The target is a CesT family type III secretion system chaperone from Paraburkholderia.

Target sequence: MSTDAMERALAELGKLIGIPDLTFGGDGISHLKGDKQQQLAIKRDDRNYRLVVVGLVALALPEWLDRAVIEELLALGLSPLRDDGAGVGLDSSSGAIVLHQSFRLDQNDAEQLRDGLVQFIGLQTHWSERLSFATMDTLT

Starting nanobody, numbered sequentially along the chain: QVQLQESGGGLVQAGGSLRLSCVASGRPVEDLNLVWFRQAPGKERKFVAAIQGKKISYAESVKGRFTISRDNAKNTVHLQMNSLKPEDTAVYYCHSPLGGILGSYWGKGTQVTVSS

The predicted pose of the binder on its target:
Amino acid sequence: MSTDAMERALAELGKLIGIPDLTFGGDGISHLKGDKQQQLAIKRDDRNYRLVVVGLVALALPEWLDRAVIEELLALGLSPLRDDGAGVGLDSSSGAIVLHQSFRLDQNDAEQLRDGLVQFIGLQTHWSERLSFATMDTLT
Amino acid sequence: QVQLQESGGGLVQAGGSLRLSCVASGRPVEDLNLVWFRQAPGKERKFVAAIQGKKISYAESVKGRFTISRDNAKNTVHLQMNSLKPEDTAVYYCHSPLGGILGSYWGKGTQVTVSS
């Protein structure tokens, strides 16, 4: 029984990262949690034959953020153009800061997708820790 | 696919309390980041409170008065709002940004009106 190429790619990625039955929902999105509770999603983009990964870095920018950190985020924003790396953006509707990266399926086999995703989660974790926001630790 | 439905809004006098609920479907609520926003007429949406895993965050204007919590058994996030002020009058929205950047999950909102 055949499945479409996007589902096959996601299923093979799932096998390599230890998530059996990884599949897209009806909206073409698959939701994942990393080992340290990182929240990310993988969306199919059939038109461009790619997977788009989006990971939450922060729910909002801190009100007082060091200029040097802002400059680092802006510099990271050029990575997709420079070397097809992960980029960072601000979702103006919610204030959330997200990391994103595209993986073309004609350029990445399953092992390359796995390696790319591992690197993406590492970068997501790094920036989540850098961009801490008011948390449970400040409530009591 | 994820759907969010808010409830619990209403009219209340200043100093009163309300409890808002956001029922999620399609995914376990413990796997979602859930954020409450509010929007007063003619104003932009503003962050109120969020729960992501064990981390909880509040806007400075509501700290000490509002409490966010999660009930995994009912797949629901609550916002307990105490010591309400007229400034808290707004439509309150439940939102999940993680799945949402690629297809944002927003509820329809619930109206909270605080009379002086």

All structures and binding effects are computed predictions, not measurements.

## Positions 35 and 101

Valine 35 to methionine with isoleucine 101 to tyrosine is annotated as affinity-reducing in the prediction. In the parent, CDR1 Val35 grazes target Leu59, and CDR3 Ile101 rests against target Val54, Asp91 and Val98. The variant has no reliable pose, and either larger side chain may fit poorly.

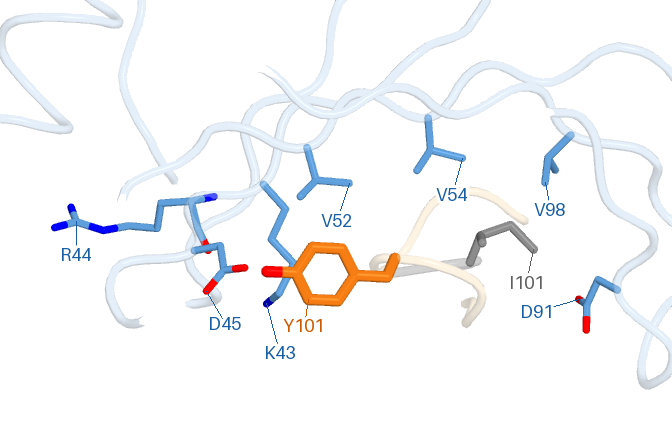
Isoleucine 101 to tyrosine, overlaid on the parent's pose near target Val54, Asp91 and Val98, with the old side chain gray, the new orange and target residues blue. Here and below, any dashes link polar atoms that lie close in one sampled model; the description keeps to bonds found in a majority of the models.

## Positions 98 and 101

Leucine 98 to threonine with isoleucine 101 to lysine makes predicted binding much weaker. The parent's CDR3 Leu98 lies against target Gln39, Leu40, Gly55 and Leu56. The variant cannot be placed confidently, plausibly because polar groups suit the largely nonpolar surface beneath both positions poorly.

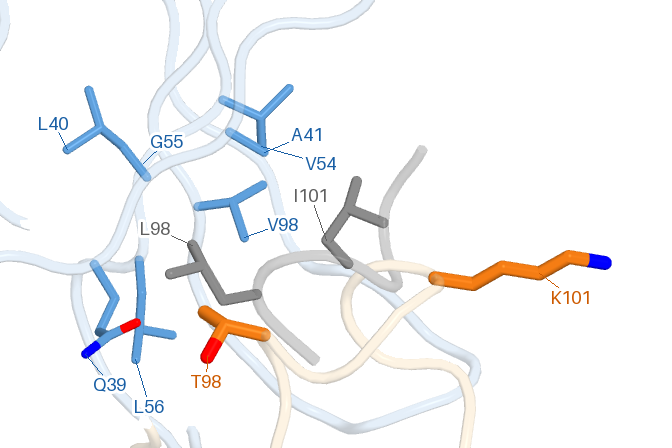
Leucine 98 to threonine and isoleucine 101 to lysine, near target Leu40, Val54 and Leu56.

## Positions 57 and 105

Serine 57 to alanine with tyrosine 105 to aspartate is predicted to favor complex formation. CDR2 Ala57 gains a nonpolar contact with target Met136, while CDR3 position 105 has no consistent partner before or after. Binder Asn33 gains packing with target Gln39, and CDR3 loses some with target Gly55 and Val54. Neither substitution is isolated, and both pass into the new parent.

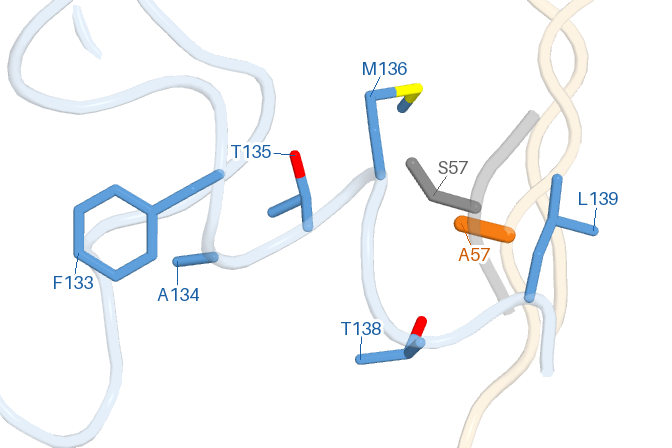
Serine 57 to alanine, near target Met136 and Leu139.

## Positions 98 and 102

Consider leucine 98 to phenylalanine with leucine 102 to valine, which greatly worsens predicted binding. The parent's Leu98 covers target Gln39, Leu40 and Leu56, and its CDR3 Leu102 meets target Ile29. No dependable pose emerges. Both replacements are hydrophobic, so shape probably matters too.

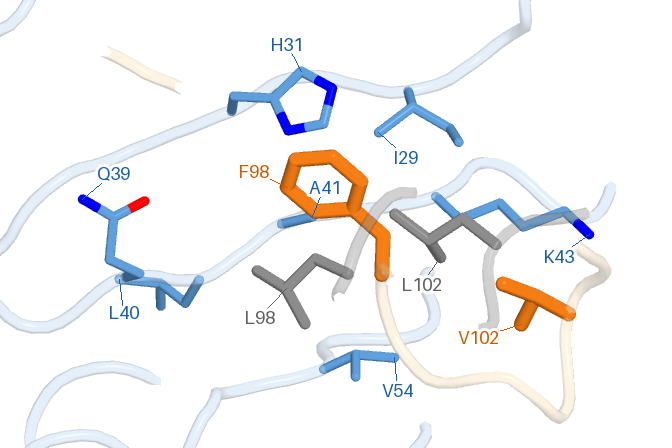
Leucine 98 to phenylalanine and leucine 102 to valine, near target Ile29, Leu40 and Val54.

## Positions 33 and 102

Asparagine 33 to arginine with leucine 102 to aspartate receives a strongly affinity-reducing prediction. The parent's CDR1 Asn33 hydrogen-bonds to target Gln39 and touches target Leu56. The variant's placement is uncertain. Arginine may crowd that site, and aspartate is a poor partner for target Ile29.

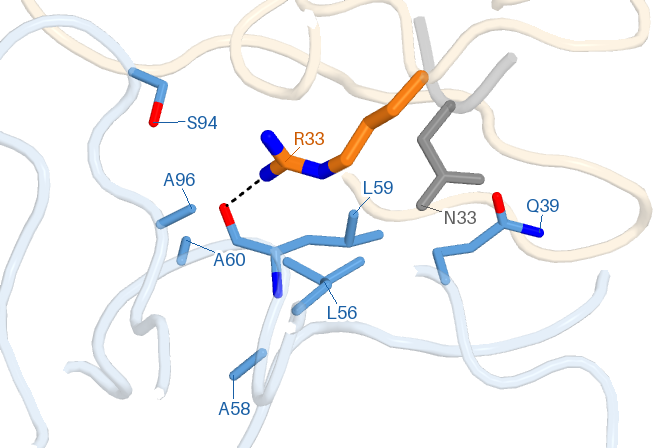
Asparagine 33 to arginine, near target Gln39, Leu56 and Leu59.

## Positions 98 and 102

Leucine 98 to arginine with leucine 102 to arginine makes modelled binding far weaker. No credible pose results. The parent's leucines cover target Leu40, Leu56 and Ile29, where burying charges would probably be costly.

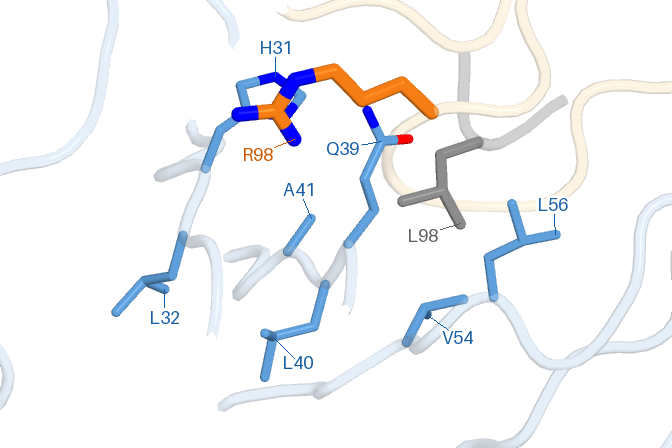
Leucine 98 to arginine, overlaid on the parent's pose near target Gln39, Leu40 and Leu56.

## Positions 33 and 57

Asparagine 33 to proline with alanine 57 to serine likely favors complex formation, according to the prediction. Pro33 gives up the hydrogen bond to target Gln39 but stays against it and target Leu56. The restored Ser57 only brushes target Met136 and Leu139. Proline may help by stiffening CDR1, although its effect is not isolated. This variant becomes the parent.

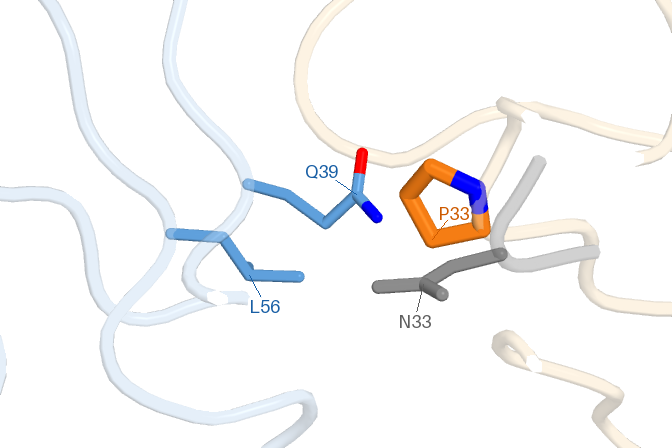
Asparagine 33 to proline, beside target Gln39 and Leu56.

## Positions 56 and 98

Consider isoleucine 56 to threonine with leucine 98 to tyrosine, which sharply worsens predicted binding. CDR2 position 56, previously without a stable partner, now grazes target Asp137. Tyr98 hydrogen-bonds to the target's Gln39 backbone and meets its Val54 and Leu56, but loses leucine's contacts with target Leu40 and Val98. The new bond may not repay the altered packing.

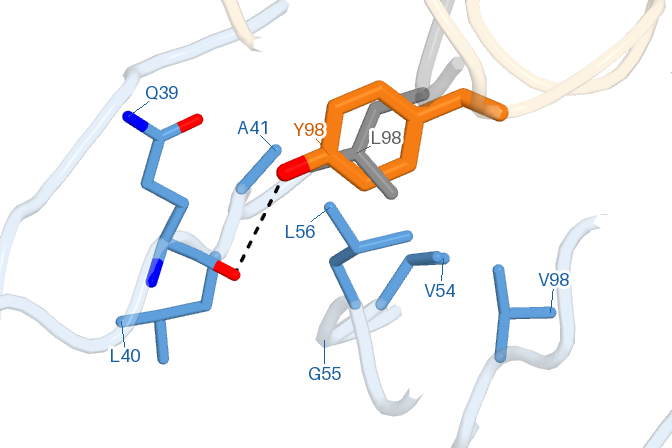
Leucine 98 to tyrosine, near target Gln39, Val54 and Leu56.

## Positions 56 and 57

Isoleucine 56 to threonine with serine 57 to tyrosine is annotated as roughly affinity-neutral in the prediction, so the parent stays. Thr56 skims target Leu139, and Tyr57 replaces serine's light contacts with packing against target Leu59 and Leu139. Tolerance of Thr56 here points to Tyr98 as the previous variant's main liability.

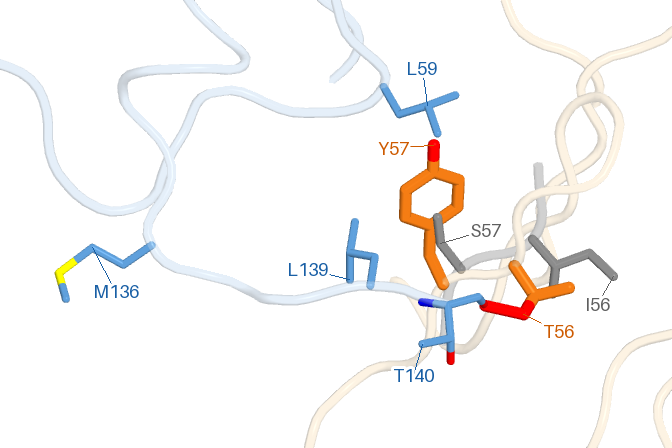
Serine 57 to tyrosine and isoleucine 56 to threonine, near target Leu59 and Leu139.

## Positions 57 and 102

Serine 57 to threonine with leucine 102 to phenylalanine makes predicted binding little different, and the parent is retained. Thr57 remains marginal, near target Leu139. Phe102 meets the same target residues as leucine, Ile29, Lys43 and Val54, suggesting room for a larger hydrophobic group in this pose.

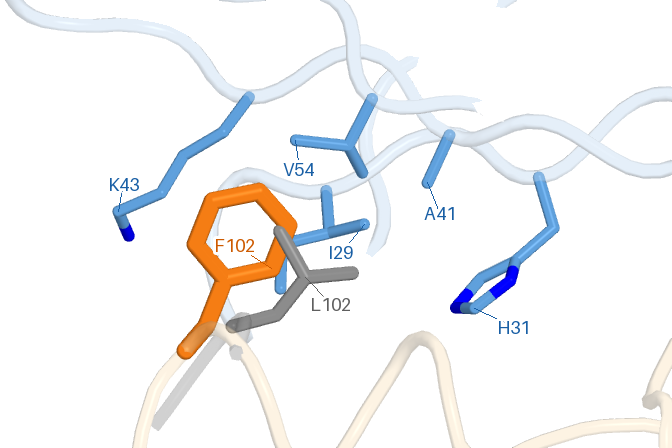
Leucine 102 to phenylalanine, near target Ile29, Lys43 and Val54.

## Positions 35 and 98

Valine 35 to proline with leucine 98 to asparagine is predicted to disfavor complex formation strongly. Pro35 sits more firmly against target Leu59. Asn98 hydrogen-bonds to the target backbone at Gln39 and Leu56 and touches target Ala41 and Val54, but loses leucine's packing with Leu40, Leu56 and Val98. Reduced nonpolar burial or a proline-distorted strand could outweigh the new bonds.

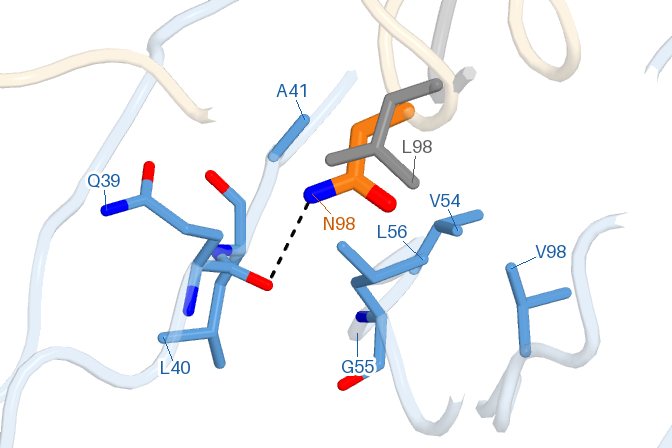
Leucine 98 to asparagine, near target Gln39, Ala41, Val54 and Leu56.

## Positions 52 and 57

Consider glutamine 52 to tyrosine with serine 57 to threonine, which worsens predicted binding. CDR2 Gln52 lightly contacts target Gln37, Gln39 and Leu56, whereas Tyr52 hydrogen-bonds to the Gln37 backbone and leans on Gln39. Thr57 has no lasting contact. Its earlier tolerance implicates the tyrosine, though the contacts do not explain the loss.

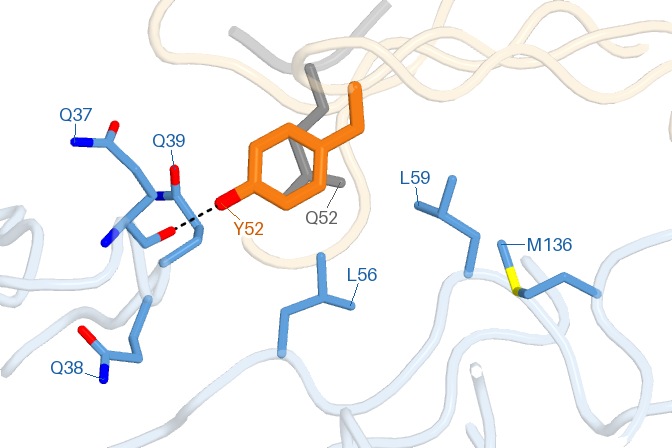
Glutamine 52 to tyrosine, near target Gln37, Gln39 and Leu56.

## Positions 57 and 102

Serine 57 to threonine with leucine 102 to glutamate is annotated as strongly affinity-reducing in the prediction. Thr57 again lacks a partner. Glu102 forms a salt bridge with target Lys43 but abandons target Ile29 and Val54. Because the otherwise identical Phe102 variant is about neutral, the loss traces to glutamate, probably through forfeited hydrophobic packing.

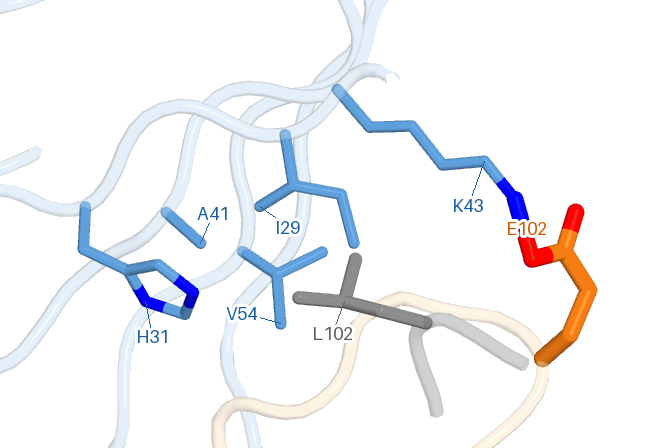
Leucine 102 to glutamate, near target Ile29, Lys43 and Val54.

## Positions 52 and 57

Glutamine 52 to aspartate with serine 57 to glutamate leaves computed binding about the same, and the parent stands. Asp52 keeps faint contacts with target Gln39 and Leu56, while Glu57 skims target Leu59 instead of Met136 and Leu139. Both charges may be tolerated because they are little buried.

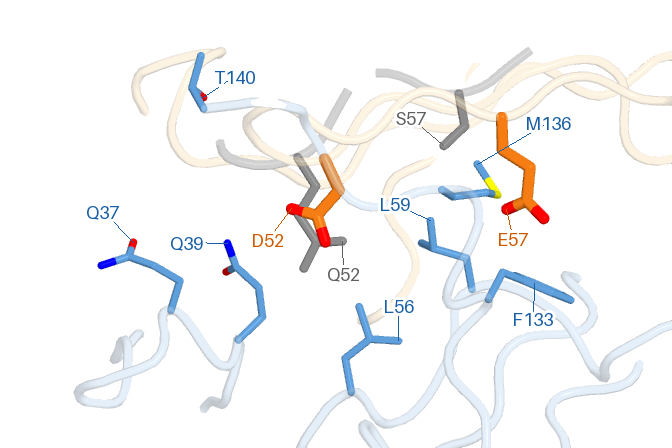
Glutamine 52 to aspartate and serine 57 to glutamate, near target Gln39, Leu56 and Leu59.

## Positions 52 and 97

Glutamine 52 to glutamate with proline 97 to valine is predicted to favor complex formation strongly. Glu52 turns glutamine's light contacts into packing against target Gln39, Leu56 and Leu59. CDR3 Val97 only grazes target Leu56, which proline engaged, and Ala96. The pose shifts, and binder Arg27 gains a hydrogen bond to the target's His31 backbone. Removing proline may let CDR3 resettle, but the substitutions' contributions cannot be separated. Both enter the new parent.

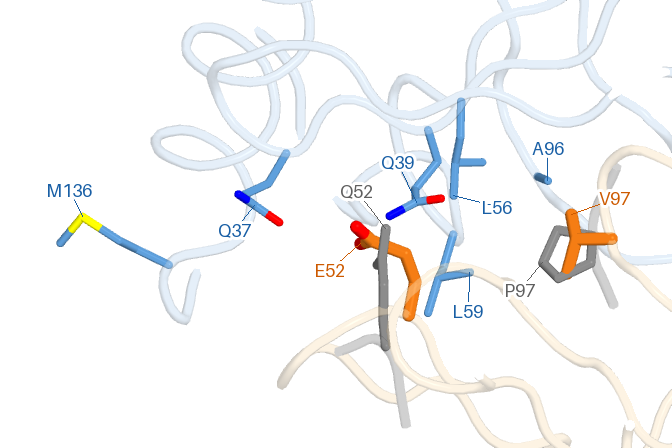
Glutamine 52 to glutamate and proline 97 to valine, near target Gln39, Leu56, Leu59 and Ala96.

## Positions 32 and 102

Consider leucine 32 to tyrosine with leucine 102 to phenylalanine, which greatly worsens modelled binding. CDR1 position 32 keeps its contact with target His31. Phe102 retains target Ile29, Lys43 and Val54 but loses Ala41 and the backbone hydrogen bond to Lys43. The pose moves, breaking binder Arg27's bond to target His31. Tyr32 may be responsible, or phenylalanine may suit this parent less than the earlier one.

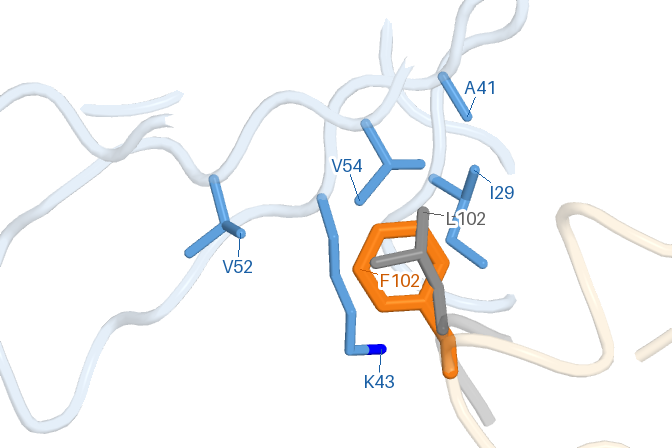
Leucine 102 to phenylalanine, near target Ile29, Ala41, Lys43 and Val54.

## Positions 96 and 98

Serine 96 to glycine with leucine 98 to proline receives a strongly affinity-reducing prediction. CDR3 Gly96 loses serine's slight contact with target His31. In a shifted pose, Pro98 keeps target Leu56 but trades Gln39, Leu40, Ala41 and Val54 for Asp91 and Val98. Both substitutions alter backbone flexibility and may reshape the loop.

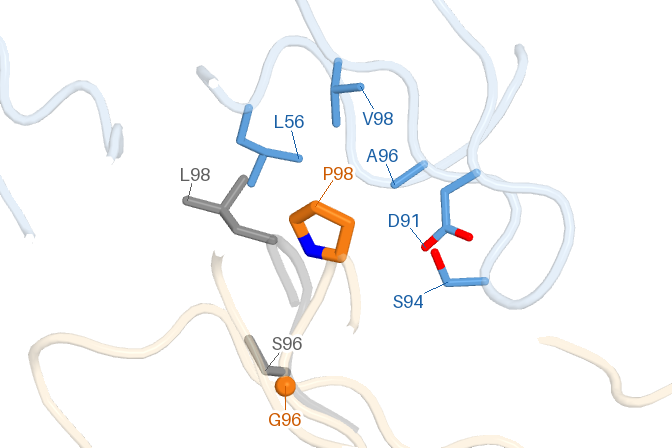
Leucine 98 to proline and serine 96 to glycine, with the parent overlaid on the new pose near target Leu56, Asp91 and Val98.

## Positions 32 and 35

Leucine 32 to proline with valine 35 to aspartate makes predicted binding much weaker. Pro32 leaves target His31 and merely brushes target Gln39. Asp35 brings a charge near target Leu59, where this parent's valine has no consistent contact. The pose shifts and binder Arg27 again loses its bond to target His31, suggesting disrupted CDR1 anchoring.

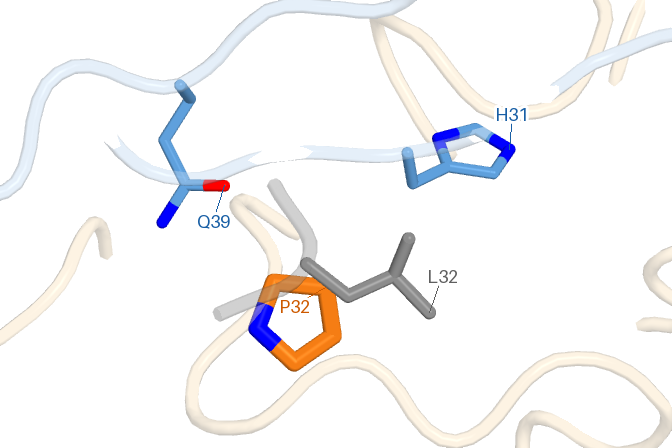
Leucine 32 to proline, near target His31 and Gln39.

## Overall best design

The best design carries asparagine 33 to proline, glutamine 52 to glutamate, proline 97 to valine and tyrosine 105 to aspartate. Its interface is confidently modelled, and its predicted binding is far stronger than the starting nanobody's.

Final sequence: QVQLQESGGGLVQAGGSLRLSCVASGRPVEDLPLVWFRQAPGKERKFVAAIEGKKISYAESVKGRFTISRDNAKNTVHLQMNSLKPEDTAVYYCHSVLGGILGSDWGKGTQVTVSS

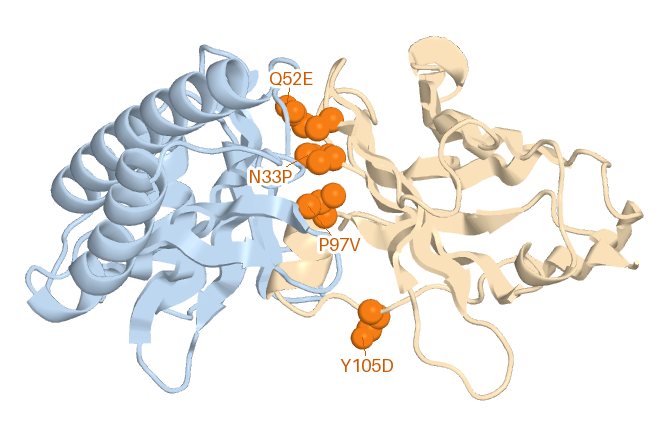
The final complex, with the target pale blue, the binder pale orange and side chains that differ from the start as orange spheres.

## What the predictions favor

The predictions favor hydrophobic CDR3 side chains against the target's strands. Binder Leu98 covers target Gln39, Leu40, Ala41, Val54 and Leu56, and every variant replacing it fares far worse, although each carries a second substitution. Binder Leu102 covers target Ile29, Ala41, Lys43 and Val54, with phenylalanine tolerated in only one setting. Isoleucine is also best retained at binder position 101, beside target Asp91.

Around this core, the favored binder has compact Pro33 against target Gln39 and Leu56, and Glu52, introduced together with Val97, reaching those residues and Leu59. Binder Arg27 and Leu32 hold target His31, binder Asp31 forms a salt bridge with target Lys33, and framework Phe37 and Phe47 meet target Ser94. Binder positions 56 and 57 appear permissive.

The predictions argue against charges at binder positions 98, 101 and 102, tyrosine at 52 and, less certainly, changes at 32 or 35. Above all, they disfavor trading the CDR3 leucines' nonpolar packing for a hydrogen bond or salt bridge.